User: The target is Zinc ribbon domain-containing protein.

Target sequence: MAEGRCYVCNQIFTAKDRDAVIDKIVEHMMAPAPEGHHGWLWGDAMQTKNTFEKCPVCGAALGHLYAKCPNCGADLIEQYARKTASAYIH

Starting minibinder: SMSEPEIREAIRRGKKSKNVFIKPIGGNFEYLLKLVEEGEPKDIILGGAEGLIKGIEEIMEDANEEDRRLLEELRRRLEEVYRYVKYFYTQ

In silico complex, binder last:
Amino acid sequence: MAEGRCYVCNQIFTAKDRDAVIDKIVEHMMAPAPEGHHGWLWGDAMQTKNTFEKCPVCGAALGHLYAKCPNCGADLIEQYARKTASAYIH
Amino acid sequence: SMSEPEIREAIRRGKKSKNVFIKPIGGNFEYLLKLVEEGEPKDIILGGAEGLIKGIEEIMEDANEEDRRLLEELRRRLEEVYRYVKYFYTQ
């Protein structure tokens, strides 16, 4: 069993392995309030310069964070949530 | 009561900017308007608008005069969208 914590609200998630915990945290974070933090995440991501120099899905150079990749359409707020969830796994 | 033509013009100017920080703000603002039109949850739209405004304020400190004027217009139009969503959005 692996365990992780949503860094926004400190809710604990457990699952069979690391990837499954990350998926649970991302699903939680991407929900709208009050169940999740989607709006908060977008606001946090926009204040972090160069969170993704390149799209993690298609590799296109971004310069700054887009909410959706202008090249492939990937949801980059979700990718930001995944990056932060990965950083807070125990 | 959004000034949609003025908002769309600000977005157009942002998207065509050669400033690598302003161009994404234009694209994100356009996407934010799509979320409004699609009736997406209010908190997502308000969070996005707040984030874009704060990002503009960070960029503005180092912007030249021309870019600062565009950033001020973008911020003003984002604040208009924020107020519309906060007080008049019915989704």
């Amino acid at each position: 069993m692996a365990e992780g914590r949503c860094y926004v609200c400190n809710q604990i998630f457990t699952a069979k392995d690391r990837d499954a915990v990350i998926d649970k945290i991302v699903e939680h974070m991407m929900a709208p309030a009050p169940e999740g933090h989607h709006g908060w995440l977008w606001g946090d991501a926009m204040q972090t310069k160069n969170t993704f120099e390149k799209c993690p899905v298609c590799g296109a150079a971004l310069g700054h964070l887009y909410a959706k990749c202008p090249n492939c359409g990937a949801d980059l707020i979700e990718q930001y949530a995944r990056k932060t969830a990965s950083a807070y796994i125990h | 009561s959004m000034s949609e033509p003025e908002i769309r013009e600000a977005i157009r100017r942002g998207k065509k900017s050669k400033n690598v920080f302003i161009k994404p703000i234009g694209g994100n603002f356009e996407y934010l308007l799509k979320l409004v039109e699609e009736g997406e949850p209010k908190d997502i739209i308000l969070g996005g608008a707040e984030g874009l405004i704060k990002g503009i304020e960070e960029i503005m400190e180092d912007a030249n005069e021309e870019d600062r004027r565009l950033l001020e217009e973008l911020r003003r139009r984002l604040e208009e969208v924020y107020r519309y969503v906060k007080y008049f959005y019915t989704q």

Reply: All structures and outcomes here are computed predictions, untested by experiment.

User: In the first trial, does F21N/G51L/K54E/G55E make this a better or a worse binder?

Reply: A better binder, by prediction, and it becomes the incumbent. Binder Asn21 hydrogen-bonds to target His64, where phenylalanine only rested against it. In helix 3, Leu51 gives target Met46 a nonpolar partner that glycine could not, while Glu54 and Glu55 make no lasting contact. The binder also shifts, and its Tyr31 gains hydrogen bonds to target His38 and Asp75. No single mutation can take the credit.

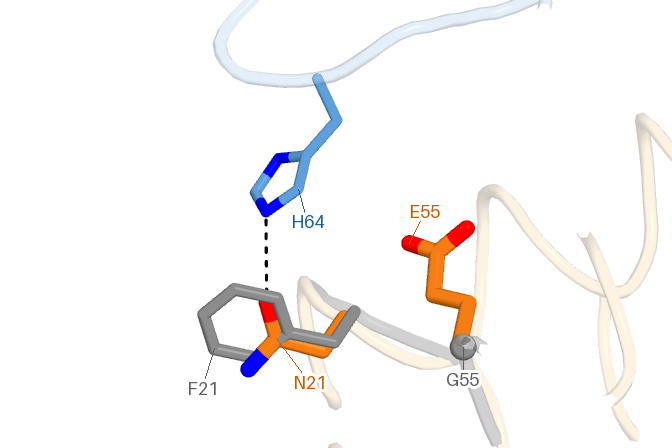
F21N and G55E with target His64, the old binder overlaid on the new pose, showing old side chains in gray, new ones in orange and target residues in blue. Only one of the repeated predictions is pictured each time, with dashes for its possible hydrogen bonds; some don't hold up in repeat predictions, and the text doesn't count them.

User: What happens to affinity when Y31F/L32T is introduced?

Reply: Predicted affinity falls sharply, and the binder has no reliable placement. Phenylalanine lacks the hydroxyl that binder Tyr31 offers target His38 and Asp75, and threonine has less nonpolar surface than Leu32 for target Trp42. Either loss could be responsible.

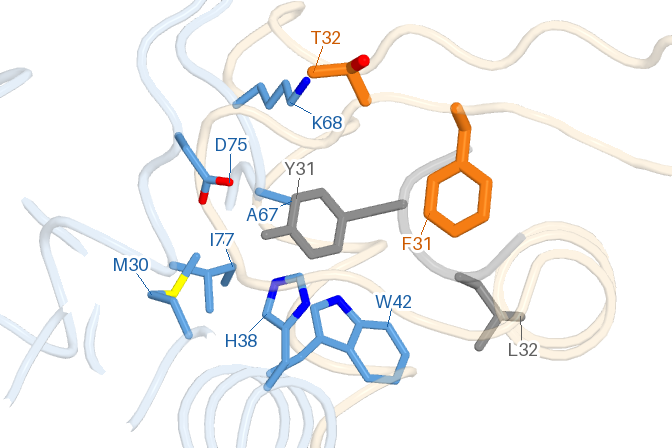
Y31F/L32T overlaid on the earlier pose, with target His38, Trp42 and Asp75.

User: Does E9R/E38Q leave binding intact?

Reply: No, it impairs predicted binding. Binder position 9, in helix 1, has no stable target contact before or after. Binder Gln38 keeps the contact with target Pro32 and the hydrogen bond to target His38, but loses its packing against that histidine. These small differences do not clearly explain the drop.

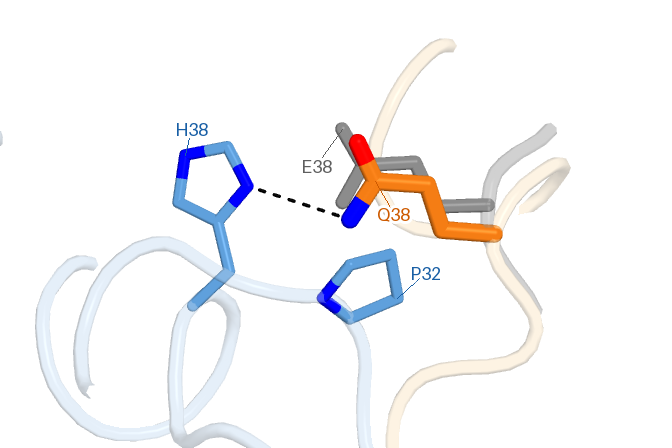
E38Q with target Pro32 and His38.

User: Does the binder bind better with V20I/E38Q?

Reply: Yes, it is predicted to, and this is the new incumbent. Binder Ile20, in a loop, lies against target His64 as valine did, and Gln38 behaves as in the previous trial. Since both trials share E38Q, the difference presumably comes from isoleucine fitting better, Arg9 doing harm, or both.

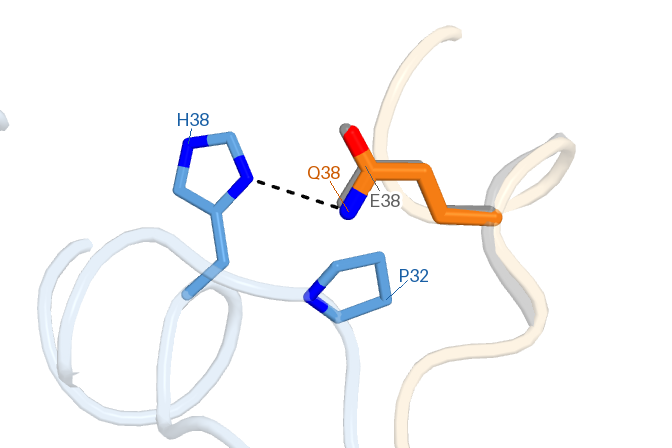
E38Q beside target Pro32 and His38.

User: Does the G27Y/N28L variant bind less well than the incumbent?

Reply: No, it is expected to bind better, and both mutations carry forward. In helix 2, binder Gly27 only grazed target Ala67, whereas Tyr27 lies against target Tyr66, Lys68 and Pro70. Binder Leu28 trades asparagine's hydrogen bonds, to target Trp42 and the Leu65 backbone, for packing with Met46, Leu65 and Ala67. The added nonpolar contact plausibly outweighs the lost bonds.

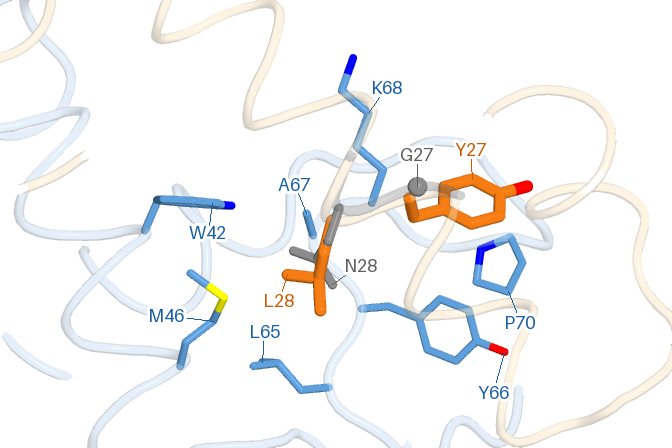
G27Y/N28L with target Trp42, Met46, Leu65, Tyr66, Ala67, Lys68 and Pro70.

User: Is binding better after Y27W/P41M, or not?

Reply: Not better. It is predicted to be far worse, with no dependable complex. Tryptophan may be too bulky where binder Tyr27 meets target Tyr66, Lys68 and Pro70. Replacing binder Pro41, which touches target Ala33, may also loosen its loop.

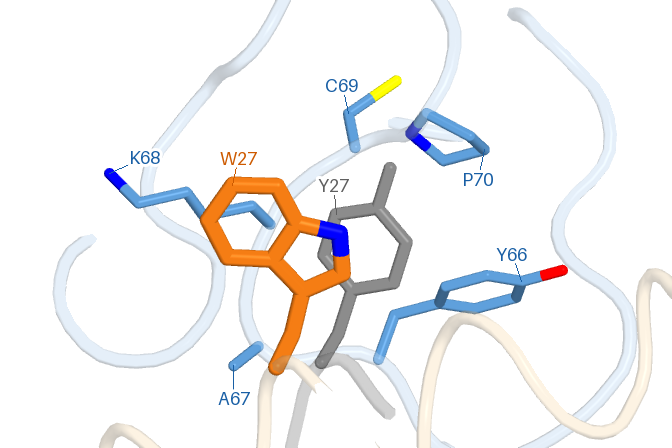
Y27W with target Tyr66, Lys68 and Pro70.

User: Would you assess Y31R/L32Y as a better or a worse binder?

Reply: A much worse binder in the prediction, and its position is uncertain. Binder Tyr31 sits among target His38, Trp42, Ala67, Lys68, Asp75 and Ile77. Arginine could in principle pair with Asp75, but probably cannot fill that site as a ring does. Tyrosine at binder position 32 may also crowd target Trp42.

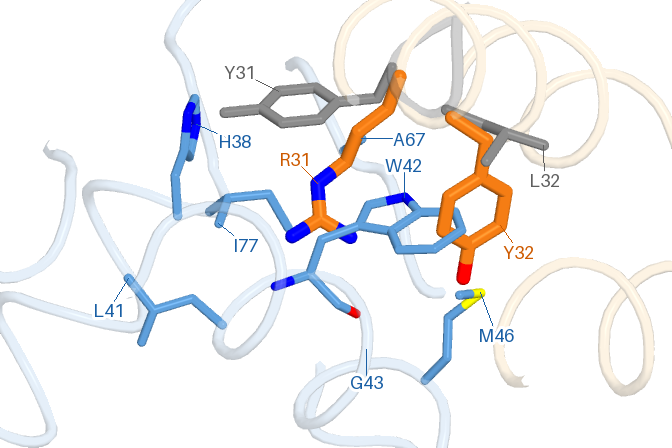
Y31R/L32Y overlaid on the earlier pose, with target His38, Trp42, Ala67 and Ile77.

User: How does affinity respond to I20F/N21R/Y31E/L32I?

Reply: Computed affinity falls steeply, and no trustworthy arrangement emerges. Two binder residues that meet target His64 grow larger, and the leucine against target Trp42 changes shape. Binder Glu31 replaces a ring with a negative charge that target Asp75 may repel, though these effects cannot be separated.

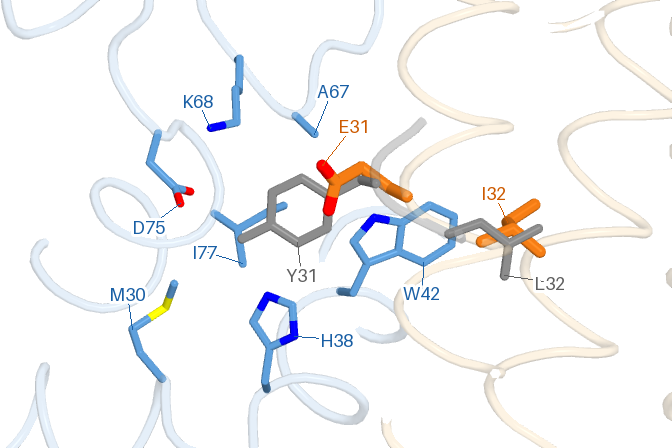
Y31E and L32I with target His38, Trp42, Lys68 and Asp75.

User: Does binding stay intact with L32F/I44V/L51F/L52F?

Reply: No, modelled binding weakens. Binder Phe32 and Val44 keep their predecessors' partners. Phe51 and Phe52 stay on target Met46, the first exchanging target Gln47 for Lys49 and the second adding Trp42. Binder Glu55 gains a salt bridge to target Lys49, but binder Asn21 loses its hydrogen bond to His64. The rings may alter how the binder seats, so new contacts need not mean a better fit.

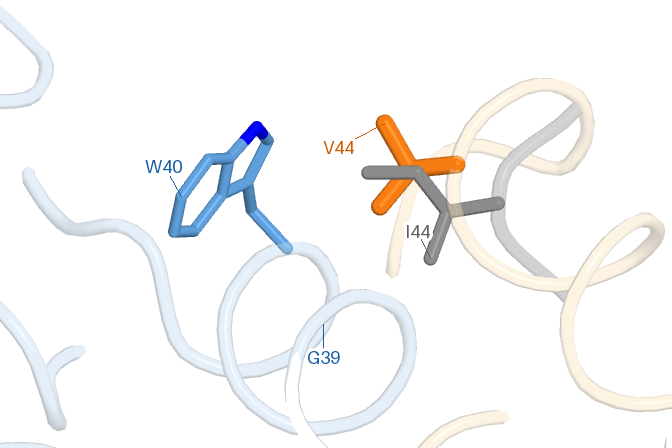
I44V with target Gly39 and Trp40.

User: Is the target bound better with P24Q/L28M?

Reply: No, worse, according to the prediction. Binder Gln24 hydrogen-bonds to the target backbone at Leu62, Ala67 and Lys68, and binder Met28 adds contacts with Trp42 and Tyr66. However, target His64 loses both Pro24's packing and Asn21's hydrogen bond, and binder Tyr31 parts from target Lys68. The new bonds may not repay those losses and the cost of immobilizing flexible side chains.

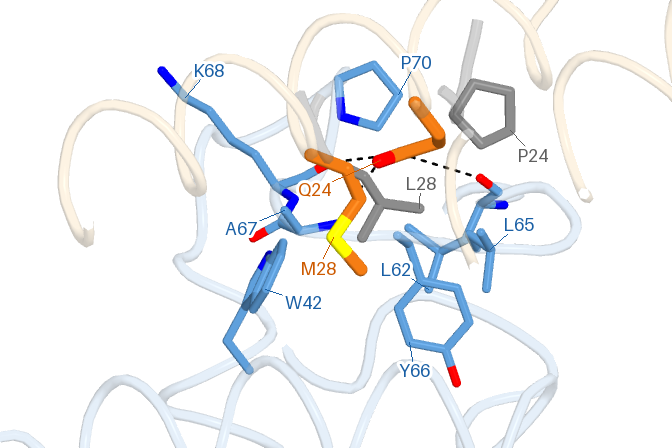
P24Q/L28M with target Trp42, Leu62, Leu65, Tyr66, Ala67 and Lys68.

User: Does L51Y/L52F bind less well than the incumbent?

Reply: Yes, less well, as modelled. Both rings keep contact with target Met46; binder Tyr51 swaps target Gln47 for Lys49, and binder Phe52 reaches Trp42. Over in helix 2, Lys23 loses target Tyr66 and Tyr31 loses target Lys68. Again, bulk on helix 3 appears to disturb contacts elsewhere.

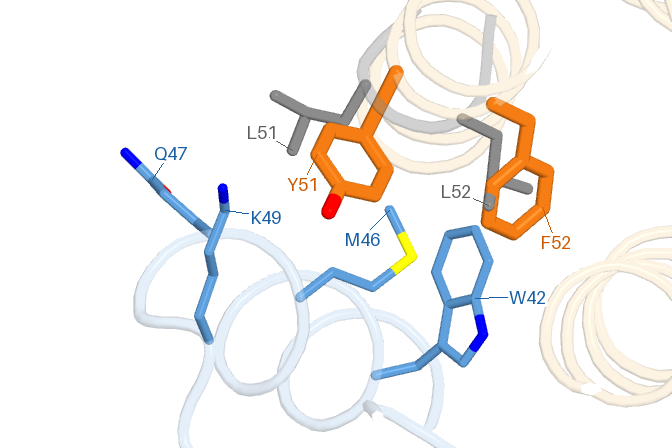
L51Y/L52F with target Trp42, Met46, Gln47 and Lys49.

User: Is binding improved after P24A/L51A, or not?

Reply: No, predicted binding is worse. Binder Ala24 still meets target His64 and Tyr66, but Ala51 hardly reaches target Met46 and loses Gln47. Binder Tyr31 also slips off target Lys68, while binder Glu55 gains a salt bridge to Lys49. Lost packing at position 51 is a plausible cause, though proline's rigidity may matter too.

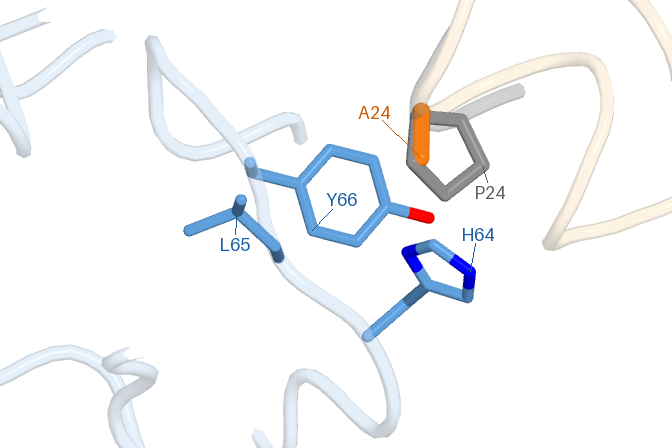
P24A with target His64, Leu65 and Tyr66.

User: Does P24I/Y31S/E40Q/P41I give a better or a worse binder?

Reply: A far worse one is predicted, with no convincing placement. Serine is probably too small to fill binder Tyr31's site or bridge target His38 and Asp75. The binder also gives up two prolines and Glu40, which hydrogen-bonds to the target backbone at Ala33 and Gly39, so the cause may be shared.

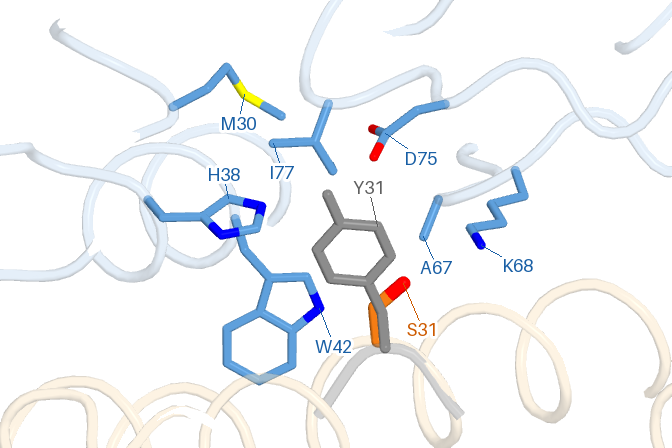
Y31S overlaid on the earlier pose, with target His38, Trp42, Asp75 and Ile77.

User: What happens to affinity with Y31I/L32R?

Reply: Expected affinity falls a long way, and the complex is too uncertain to read. Isoleucine cannot make binder Tyr31's side-chain hydrogen bonds, and arginine puts a charge where Leu32 covers target Trp42. Both changes plausibly hurt.

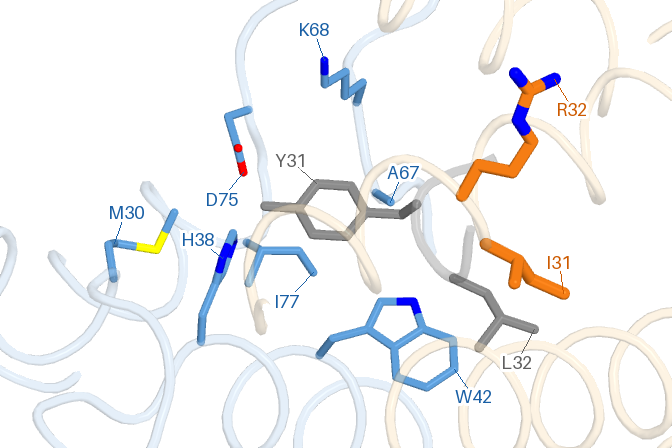
Y31I/L32R overlaid on the earlier pose, with target His38, Trp42 and Asp75.

User: Does I45V/A49P preserve binding?

Reply: No, it severely impairs predicted binding. Binder Ile45 and Ala49 only brush target Trp42, their replacements make no lasting contact, and binder Tyr31 loses target Lys68. That seems too little for so large a drop. Proline lacks the backbone hydrogen-bond donor a helix needs, so it may distort helix 3.

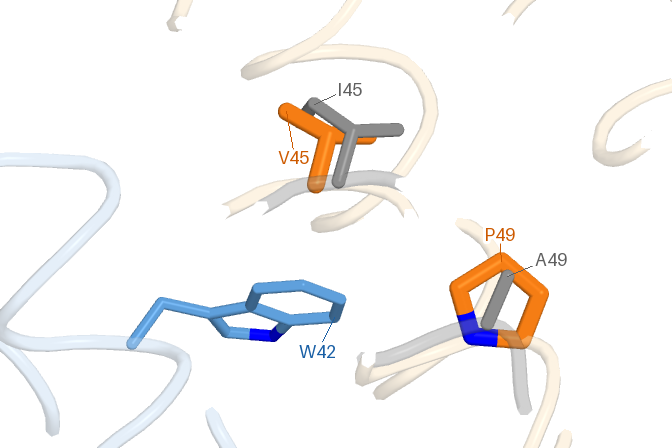
I45V/A49P with target Trp42.

User: Does the Y27R/Q38N/A49L/L51V variant bind less well than the incumbent?

Reply: Yes, far less well by prediction, with no settled position on the target. Binder position 27 loses its ring against target Tyr66 and Pro70. The binder's shorter Asn38 and Val51 may fall short of target His38 and Met46, and its Leu49 may crowd a spot that alanine fits. Any of these could contribute.

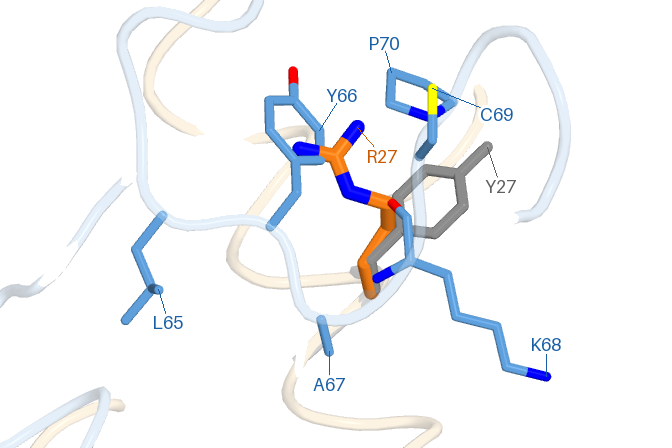
Y27R overlaid on the earlier pose, with target Tyr66, Lys68 and Pro70.

User: Is binding better after N21H/L35N, or not?

Reply: No, computed binding is much worse, and the binder cannot be placed reliably. Binder Leu35 nestles against target His38, Gly39 and Trp42, a surface that polar asparagine probably suits poorly. Histidine may also fail to reproduce binder Asn21's hydrogen bond to target His64.

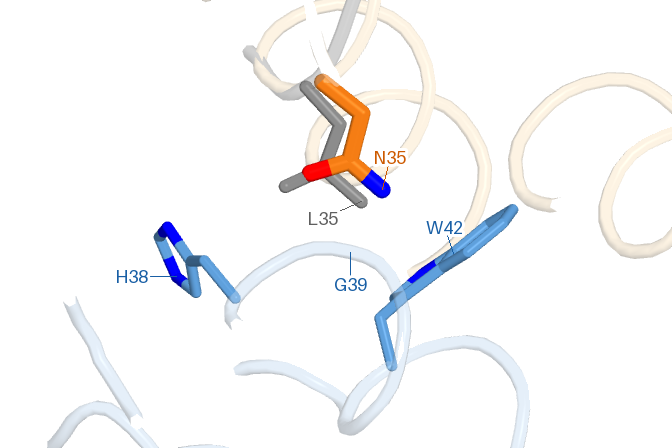
L35N overlaid on the earlier pose, with target His38, Gly39 and Trp42.

User: Which design is best overall?

Reply: The incumbent, carrying V20I/F21N/G27Y/N28L/E38Q/G51L/K54E/G55E. It is predicted to bind far better than the starting design, with a confidently modelled interface.

Final sequence: SMSEPEIREAIRRGKKSKNINIKPIGYLFEYLLKLVEQGEPKDIILGGAELLIEEIEEIMEDANEEDRRLLEELRRRLEEVYRYVKYFYTQ

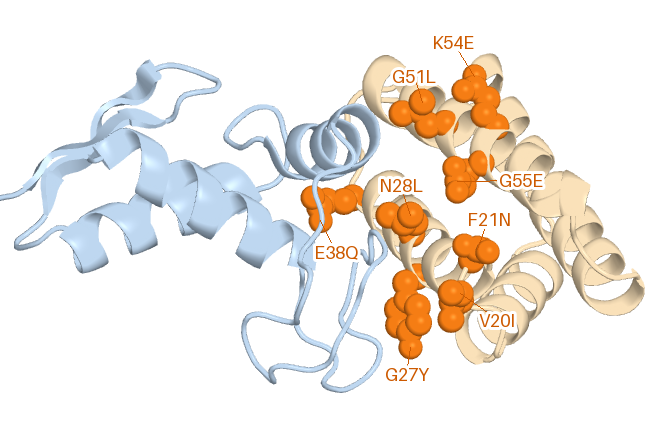
The whole final complex, with the target in pale blue, the binder in pale orange and side chains that differ from the start as orange spheres.

User: What does this target want from a binder?

Reply: The predictions favor a helix 2 built around Tyr31, whose ring lies against target Trp42 and its neighbors while it hydrogen-bonds to target His38 and Asp75. Around it, they favor leucines at binder positions 28, 32 and 35, and at 51 and 52 on helix 3, covering the target's Trp42 and Met46 patch.

On one flank, they favor binder Ile20, Pro24 and Tyr27 packing along the target loop from His64 to Pro70, with Asn21 supplying a hydrogen bond. On the other, the binder's polar Gln38 and Glu40 bond to target His38 and nearby backbone, while binder Pro41 and Ile44 add nonpolar contact.

They disfavor variants that replace Tyr31, put polar residues at binder positions 32 or 35, put rings at 51 and 52, shrink Leu51, replace the interface prolines or place proline inside helix 3. Because every mutation comes with others, each of these preferences is an inference from combinations.